The starting design was a 114-residue nanobody modelled against a PIN-family toxin from a toxin-antitoxin system. Everything said here about structures and outcomes comes from computation, not measurement.

Target sequence: MRIVLDTNAVVSALVWGGTPFKLVQAAVDGDLVLCTSPALLTELREVLTRGHLASRLEQRRSSVEEALLLYGALTIAVSPLSVPRVVPSDAEDDHVIAAAVAAEAVFLVSGDRHLLALGNHQGVRIVTPAEAVRLIAVG

Starting nanobody: QVQLVESGGGLVQAEGSLRLSCLVSGDVPTMVLIGWYRQAPGKQREFVARIFLNYNIYYADSVRGRFTISKDNSKKTLYLQMGSLQPEDTAVYYCRLLSGGDYWGQGTQVTVSS

In silico complex, binder last:
């Protein structure tokens, strides 16, 4: 199954070892396919270079470049043909939706209330990290 | 060319210990995801332990508390300290690196006699 993580879920997994980390490990073992896009990778780089996140990685003897190398190696990039306006209040959410649709993802994983309020978009089910972990463990 | 070479396997009595090593050679940027897998005769390969980004360490439930994974980035070497070994730990142990590519070693045999 193909899934897309929003940028905050990726940060939670890689920097904090939060709940989305279990989805990353499932991808390493081939139990699912993580998908991303050039726009989402650009956003991830921008977020990780913020001083507090970069400093946390450095404290653990890691780096922003290592986190990007890891995530790039774990994901398959898709290139959406267009980025329609779907979430009027948040243009960045349109990029993650476009990536999920282009990837034909089963899940878009997010903690963002705007994305979660959509519930389902063009066959993509929008779920929290905790829900995604539960659903993958059950099937 | 990236190459992974495991060593340190052998025959050991139950409750014994072994230390496995995996030397990573070739042109690899960093060891951002590296770990151990094992395959017992007639079984599928299974995850044992892995390290993400120098600090996120994860173990399979069957080995937690008995095995310790570590690495030395300067020596490009991954380690697995295996303690309290049991006959069910008998397997070929493989090193795996995910860094610009997905690389596997040829494995080292661990045999635990009862």
């Amino acid at each position: 199954m193909r899934i897309v993580l929003d940028t905050n879920a990726v940060v939670s997994a890689l920097v904090w070892g939060g709940t989305p980390f279990k989805l990353v490990q499932a991808a390493v073992d081939g139990d699912l396919v993580l998908c991303t896009s050039p726009a989402l990778l650009t956003e991830l780089r921008e977020v990780l270079t913020r001083g507090h996140l970069a400093s946390r990685l450095e404290q653990r003897r890691s780096s922003v470049e290592e986190a990007l190398l890891l995530y790039g190696a774990l994901t398959i990039a898709v290139s959406p043909l267009s980025v329609p306006r779907v979430v009027p209040s948040d243009a960045e959410d349109d990029h993650v939706i476009a990536a999920a649709v282009a990837a034909e993802a089963v899940f878009l994983v997010s903690g963002d209330r705007h994305l979660l309020a959509l519930g389902n978009h063009q066959g993509v089910r929008i779920v929290t990290p905790a829900e995604a972990v539960r659903l993958i463990a059950v099937g | 060319q990236v190459q992974l070479v495991e060593s340190g396997g052998g025959l050991v009595q139950a409750e014994g210990s072994l230390r496995l090593s995996c030397l990573v050679s070739g042109d690899v940027p960093t060891m951002v995801l590296i770990g151990w897998y094992r395959q017992a005769p007639g079984k599928q390969r299974e995850f044992v332990a892995r390290i993400f980004l120098n600090y996120n360490i994860y173990y399979a439930d069957s080995v937690r508390g008995r095995f310790t994974i570590s690495k030395d980035n300067s020596k490009k070497t991954l380690y697995l300290q295996m303690g309290s070994l049991q006959p069910e730990d008998t397997a070929v142990y493989y090193c795996r690196l995910l860094s610009g590519g997905d690389y596997w070693g040829q494995g080292t045999q661990v045999t635990v006699s009862s």

Residues are numbered sequentially along each chain, not by an antibody scheme. The nanobody sat on a mostly helical surface, with Phe52 of CDR2 against the target's Phe21, Val24, Gln25, Val28 and Leu70. Its Arg50 and framework Tyr37 met the target's Asp29, while CDR1 and CDR3 lay along the helix carrying Glu66 and Leu74. Each candidate was compared with the reference, the best design so far, beginning with this one.

The first candidate combined L33P, N54R and Y58K, and scored far below the reference. In the nanobody, Leu33 had rested on the target's Val28 and Leu70, Asn54 had hydrogen-bonded to the backbone of its Arg61, and Tyr58 had touched its Gln25. No reliable binding arrangement emerged, so the damage could not be traced to one edit.

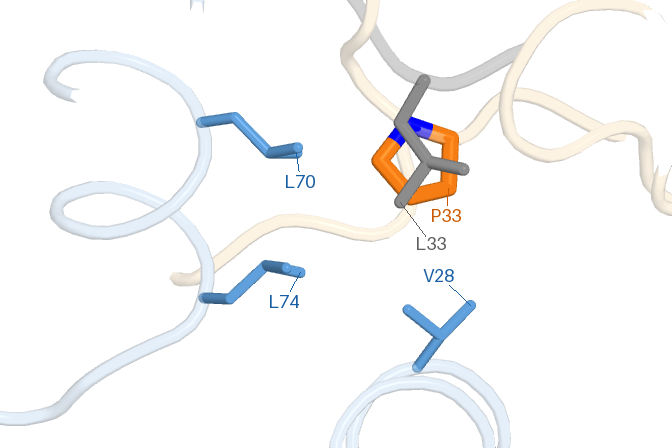
L33P near the target's Val28, Leu70 and Leu74, with the old side chain in gray, the new one in orange and target residues in blue. Throughout, dashed lines are the polar contacts of just the one model drawn; the text counts only contacts that most of the models share.

R50L with Y55L also landed far below the reference. Arg50 had made a salt bridge to the target's Asp29 and a hydrogen bond to Gln25, neither of which a leucine side chain can form; Leu50 leaned on Phe21 instead. Leu55 stayed against the target's Arg60 but lacked the tyrosine's hydrogen bond to the Leu14 backbone. The nanobody's Phe52 also slipped off Gln25 and Val28.

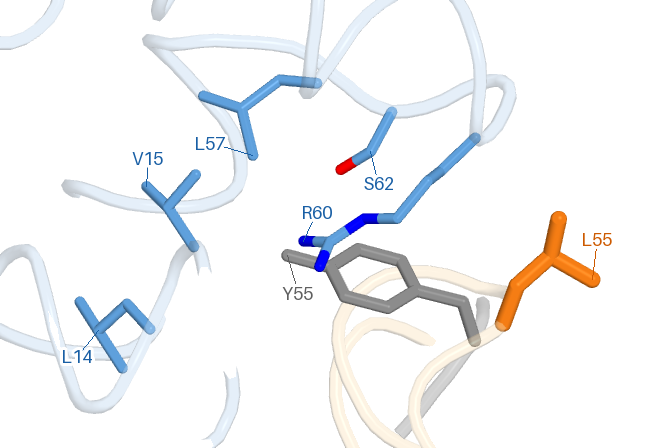
Y55L beside the target's Leu14, Leu57, Arg60 and Ser62.

Pairing R50K with L53D gave a score far below the reference, and the model could not place the nanobody with confidence. Lysine kept the charge at position 50, though with less reach. Aspartate put a negative charge where Leu53 had nestled against the target's Glu66, Ala67 and Leu70, plausibly a poor match for that acidic and greasy spot.

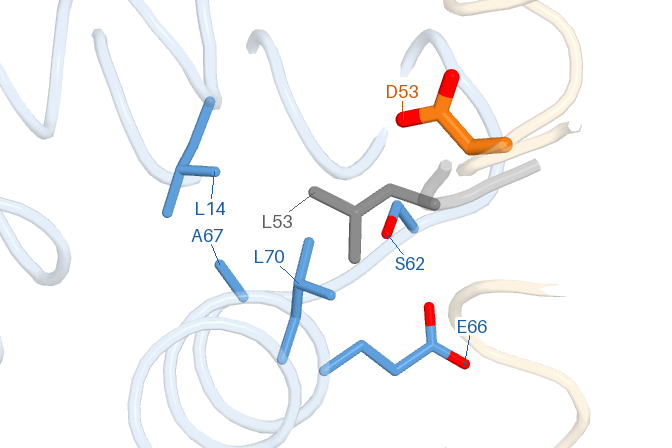
L53D laid onto the earlier design's pose, near the target's Glu66, Ala67 and Leu70.

Next came T30S, V32L and F52G, which together scored far below the reference. Again there was no dependable pose. The two CDR1 edits were modest changes beside the target's Glu66, whereas glycine removed the whole Phe52 ring from the middle of the interface. That loss was the natural suspect, though it was not tested alone.

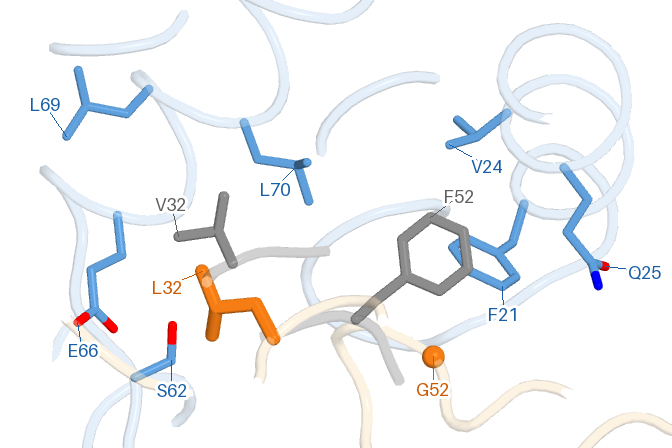
V32L and F52G among the target's Phe21, Val24, Gln25, Glu66, Leu69 and Leu70.

A candidate carrying L53F, Y55M and G100T scored about level with the reference, which stayed in place. Phe53 kept the leucine's contacts and added the target's Ser62. Met55 lost the hydrogen bond to Leu14 and only grazed Arg60, while Thr100 in CDR3 hardly reached the target. Gains and losses may have cancelled out.

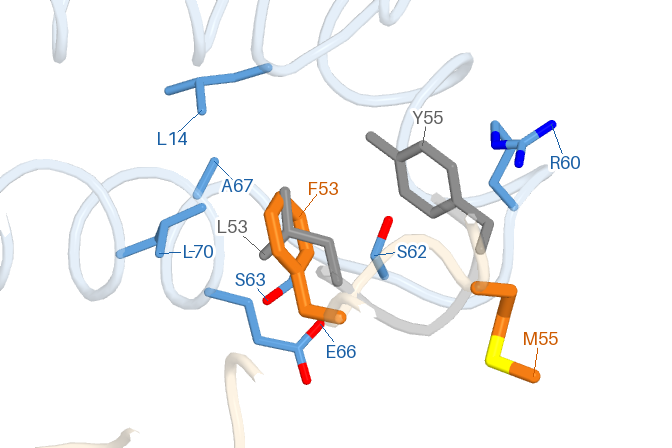
L53F and Y55M with the target's Leu14, Arg60, Ser62, Glu66, Ala67 and Leu70.

Two CDR3 edits, R96L and G100Y, took the score below the reference. Arg96 had hydrogen-bonded to the backbone of the target's Val28, and leucine made no lasting contact in its place. Tyr100 settled against Leu69, which glycine had only brushed, but this apparently did not make up the difference.

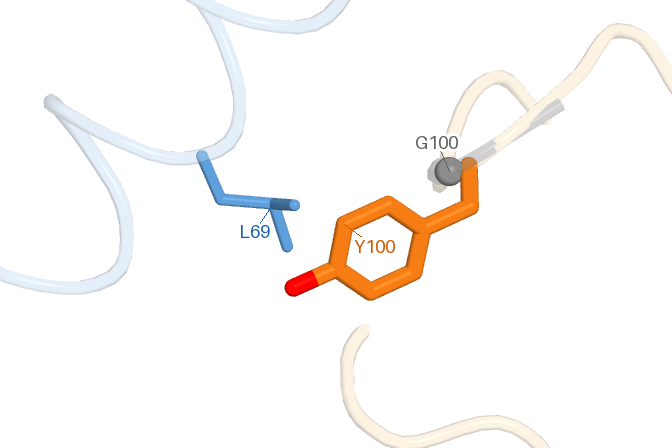
G100Y next to the target's Leu69.

With P29S, T30Q and R50S, the score fell far below the reference. Ser29 in CDR1 held no regular contact, and Gln30 gained a hydrogen bond to the target's Glu66. Ser50 still bonded to Gln25 but lost Val28 and the salt bridge to Asp29, suggesting that a small polar group could not stand in for arginine.

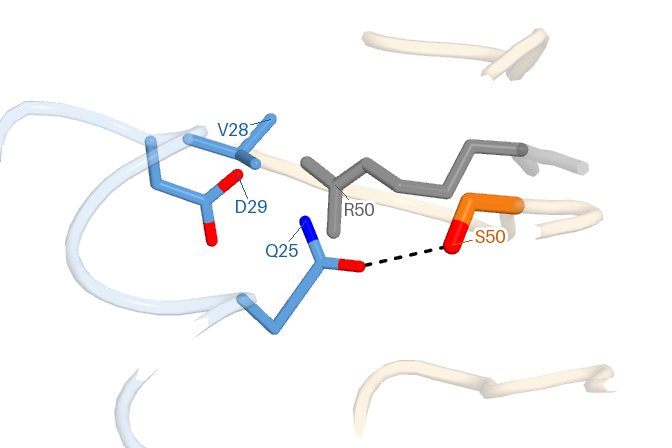
R50S facing the target's Gln25, Val28 and Asp29.

L33Q plus N54P likewise scored far below the reference, with no convincing docked structure. Glutamine brought a polar group to where leucine had covered the target's Val28 and Leu70. Proline removed the side chain that bonded to the Arg61 backbone and may also have distorted CDR2. Either could have been responsible.

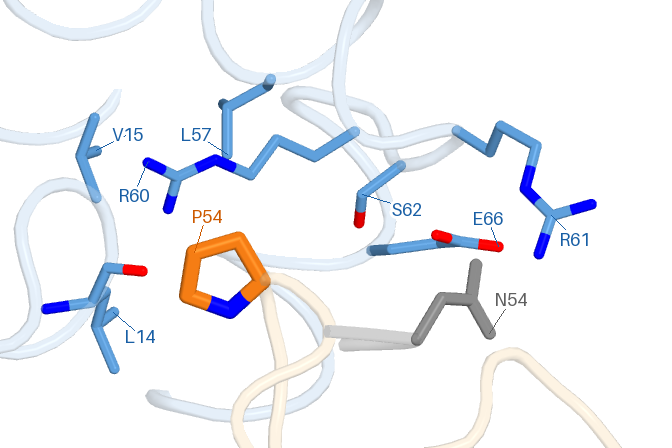
N54P laid onto the earlier design's pose, near the target's Arg60, Arg61 and Ser62.

The candidate with P29I and N56F scored above the reference and replaced it, carrying both edits forward. Asn56 had touched only the target's Phe21, but the phenylalanine ring spread across Trp16, Gly17 and Phe21. Ile29 made no consistent contact, and the nanobody's Tyr37 lost its hydrogen bond to Asp29. Covering that largely nonpolar patch was therefore the likelier source of the gain, though the edits were not separated.

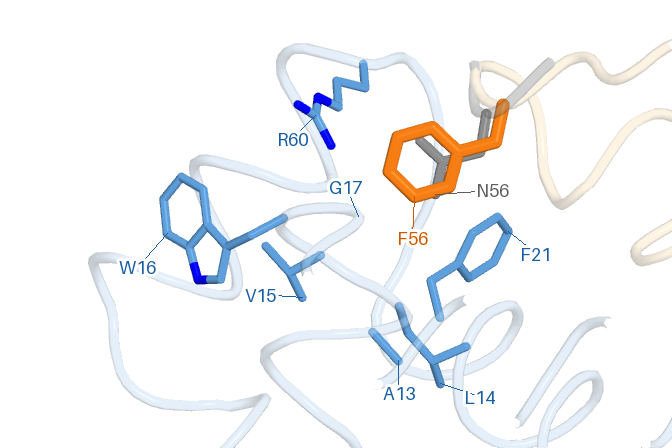
N56F by the target's Trp16, Gly17 and Phe21.

V32L and L98Y came in below the new reference. Tyr98 kept the leucine's contacts with the target's Ala73 and Leu74 and added a hydrogen bond to the Ala73 backbone. However, Leu32 lost Leu69, and the nanobody's Phe52 shifted from Gln25 and Val28 toward Leu14 and Val24. The bulkier side chains may have nudged the binder out of position.

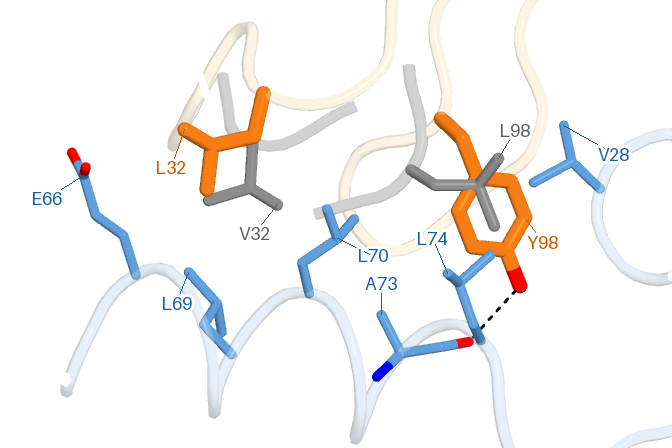
V32L and L98Y along the target's Glu66, Leu69, Leu70, Ala73 and Leu74.

F52I together with Y55F scored roughly the same as the reference and was not kept. Of the target residues that Phe52 had touched, isoleucine retained only Phe21. Phe55 gave up the hydrogen bond to Leu14 but still lay against Leu57, Arg60 and Ser62. The contacts did not readily explain why so much lost packing cost so little.

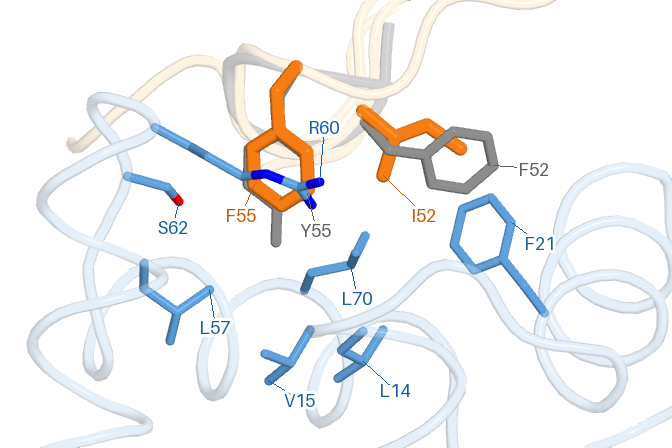
Y55F and F52I with the target's Leu14, Phe21, Leu57, Arg60, Ser62 and Leu70.

R50H and F56Y put the next candidate far below the reference. Tyr56 made hydrogen bonds to the backbone of the target's Val15, Trp16 and Gly17. But histidine, shorter than arginine and usually neutral, scarcely reached Val28 or Asp29. Once more, replacing Arg50 went with a large drop, this time despite new bonds elsewhere.

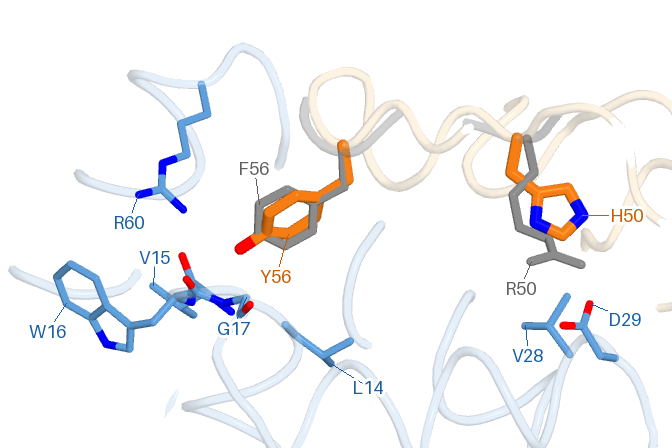
F56Y and R50H with the target's Val15, Trp16, Gly17, Val28 and Asp29.

The combination of Y55F, Y58F and L98I scored above the reference and took its place, with all three edits retained. Both rings kept their packing without their hydroxyls: Phe55 on the target's Leu57, Arg60 and Ser62, and Phe58 on Phe21 and Gln25. Ile98 held Leu74 but left Ala73. Meanwhile, the target's Asp29 regained its hydrogen bond from Tyr37 and acquired a salt bridge from Arg96. A subtle resettling of the interface may have helped, but no single edit could claim the credit.

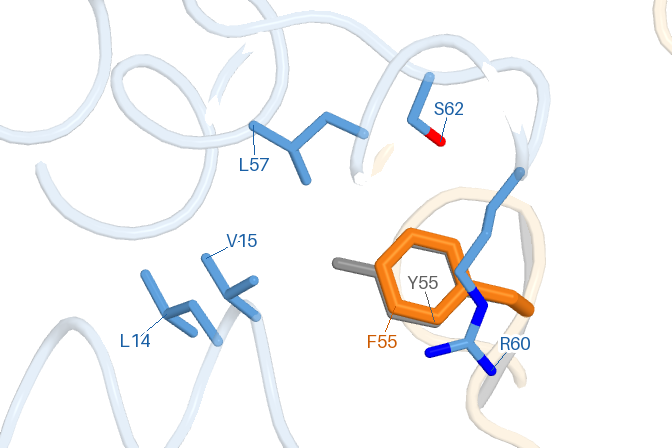
Y55F against the target's Leu14, Leu57, Arg60 and Ser62.

Adding F52Y and F55D dropped the score below this reference. Tyr52 lost the target's Leu70. Asp55 formed a salt bridge with Arg60 but gave up Leu57 and Ser62, and the nanobody's Tyr37 again let go of Asp29. The new charge pair seemed not to offset those losses.

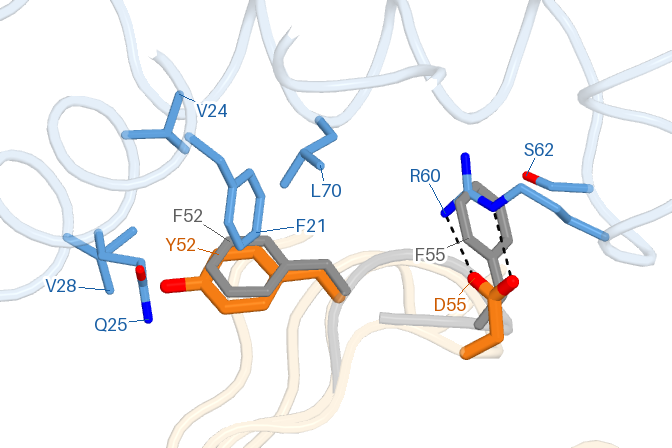
F52Y and F55D among the target's Phe21, Gln25, Val28, Arg60, Ser62 and Leu70.

T30S, F55Y and F58Y scored on a par with the reference, leaving it unchanged. Ser30 bonded to the target's Glu66 as threonine had. Tyr55 recovered the hydrogen bond to the Leu14 backbone, while Tyr58 kept Gln25 but lost Phe21. Restoring both hydroxyls made little difference here, which cautioned against attributing the earlier gain to their removal.

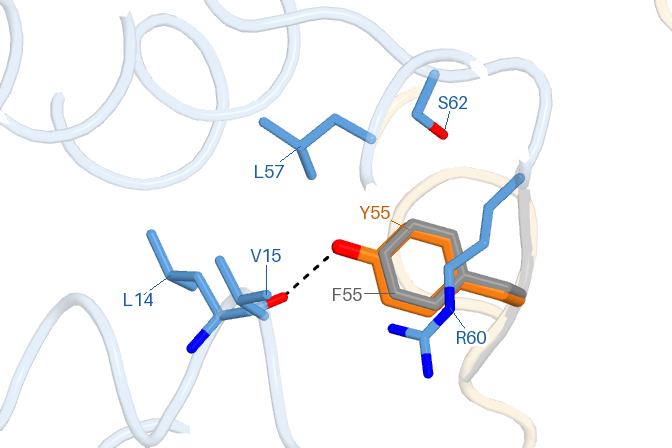
F55Y near the target's Leu14, Leu57, Arg60 and Ser62.

The best design overall carried P29I, Y55F, N56F, Y58F and L98I. It scored far above the start, and its interface was predicted with confidence.

Final nanobody: QVQLVESGGGLVQAEGSLRLSCLVSGDVITMVLIGWYRQAPGKQREFVARIFLNFFIFYADSVRGRFTISKDNSKKTLYLQMGSLQPEDTAVYYCRLISGGDYWGQGTQVTVSS

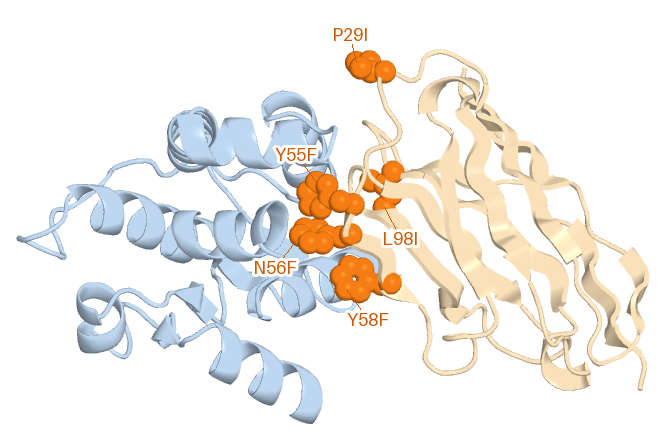
The final complex, with the target in pale blue, the nanobody in pale orange and side chains that differ from the start as orange spheres.

For this target, the predictions favor a binder that surrounds Asp29 with Arg50, Arg96 and Tyr37. Every candidate that replaced Arg50 scored far lower, although each carried other edits too. They also favor an aromatic CDR2, with Phe56 over the target's Leu14 to Gly17 loop and Phe21, and either phenylalanine or tyrosine at 55 and 58. Phe52 sits centrally, though isoleucine was tolerated there in one combination.

Around that core, the modelled interface uses the binder's Val32, Leu33, Leu53 and Ile98 as nonpolar cover for the helix bearing Leu70 and Leu74. Its Asn54 bonds to the target's Arg61 and Ser62, and a small hydroxyl side chain at 30 meets Glu66. With the caveat that edits came in groups, the predictions argue against proline at 33 or 54, glycine at 52, polar or acidic replacements at 33, 53 and 55 that give up packing, and trading either arginine for new contacts elsewhere.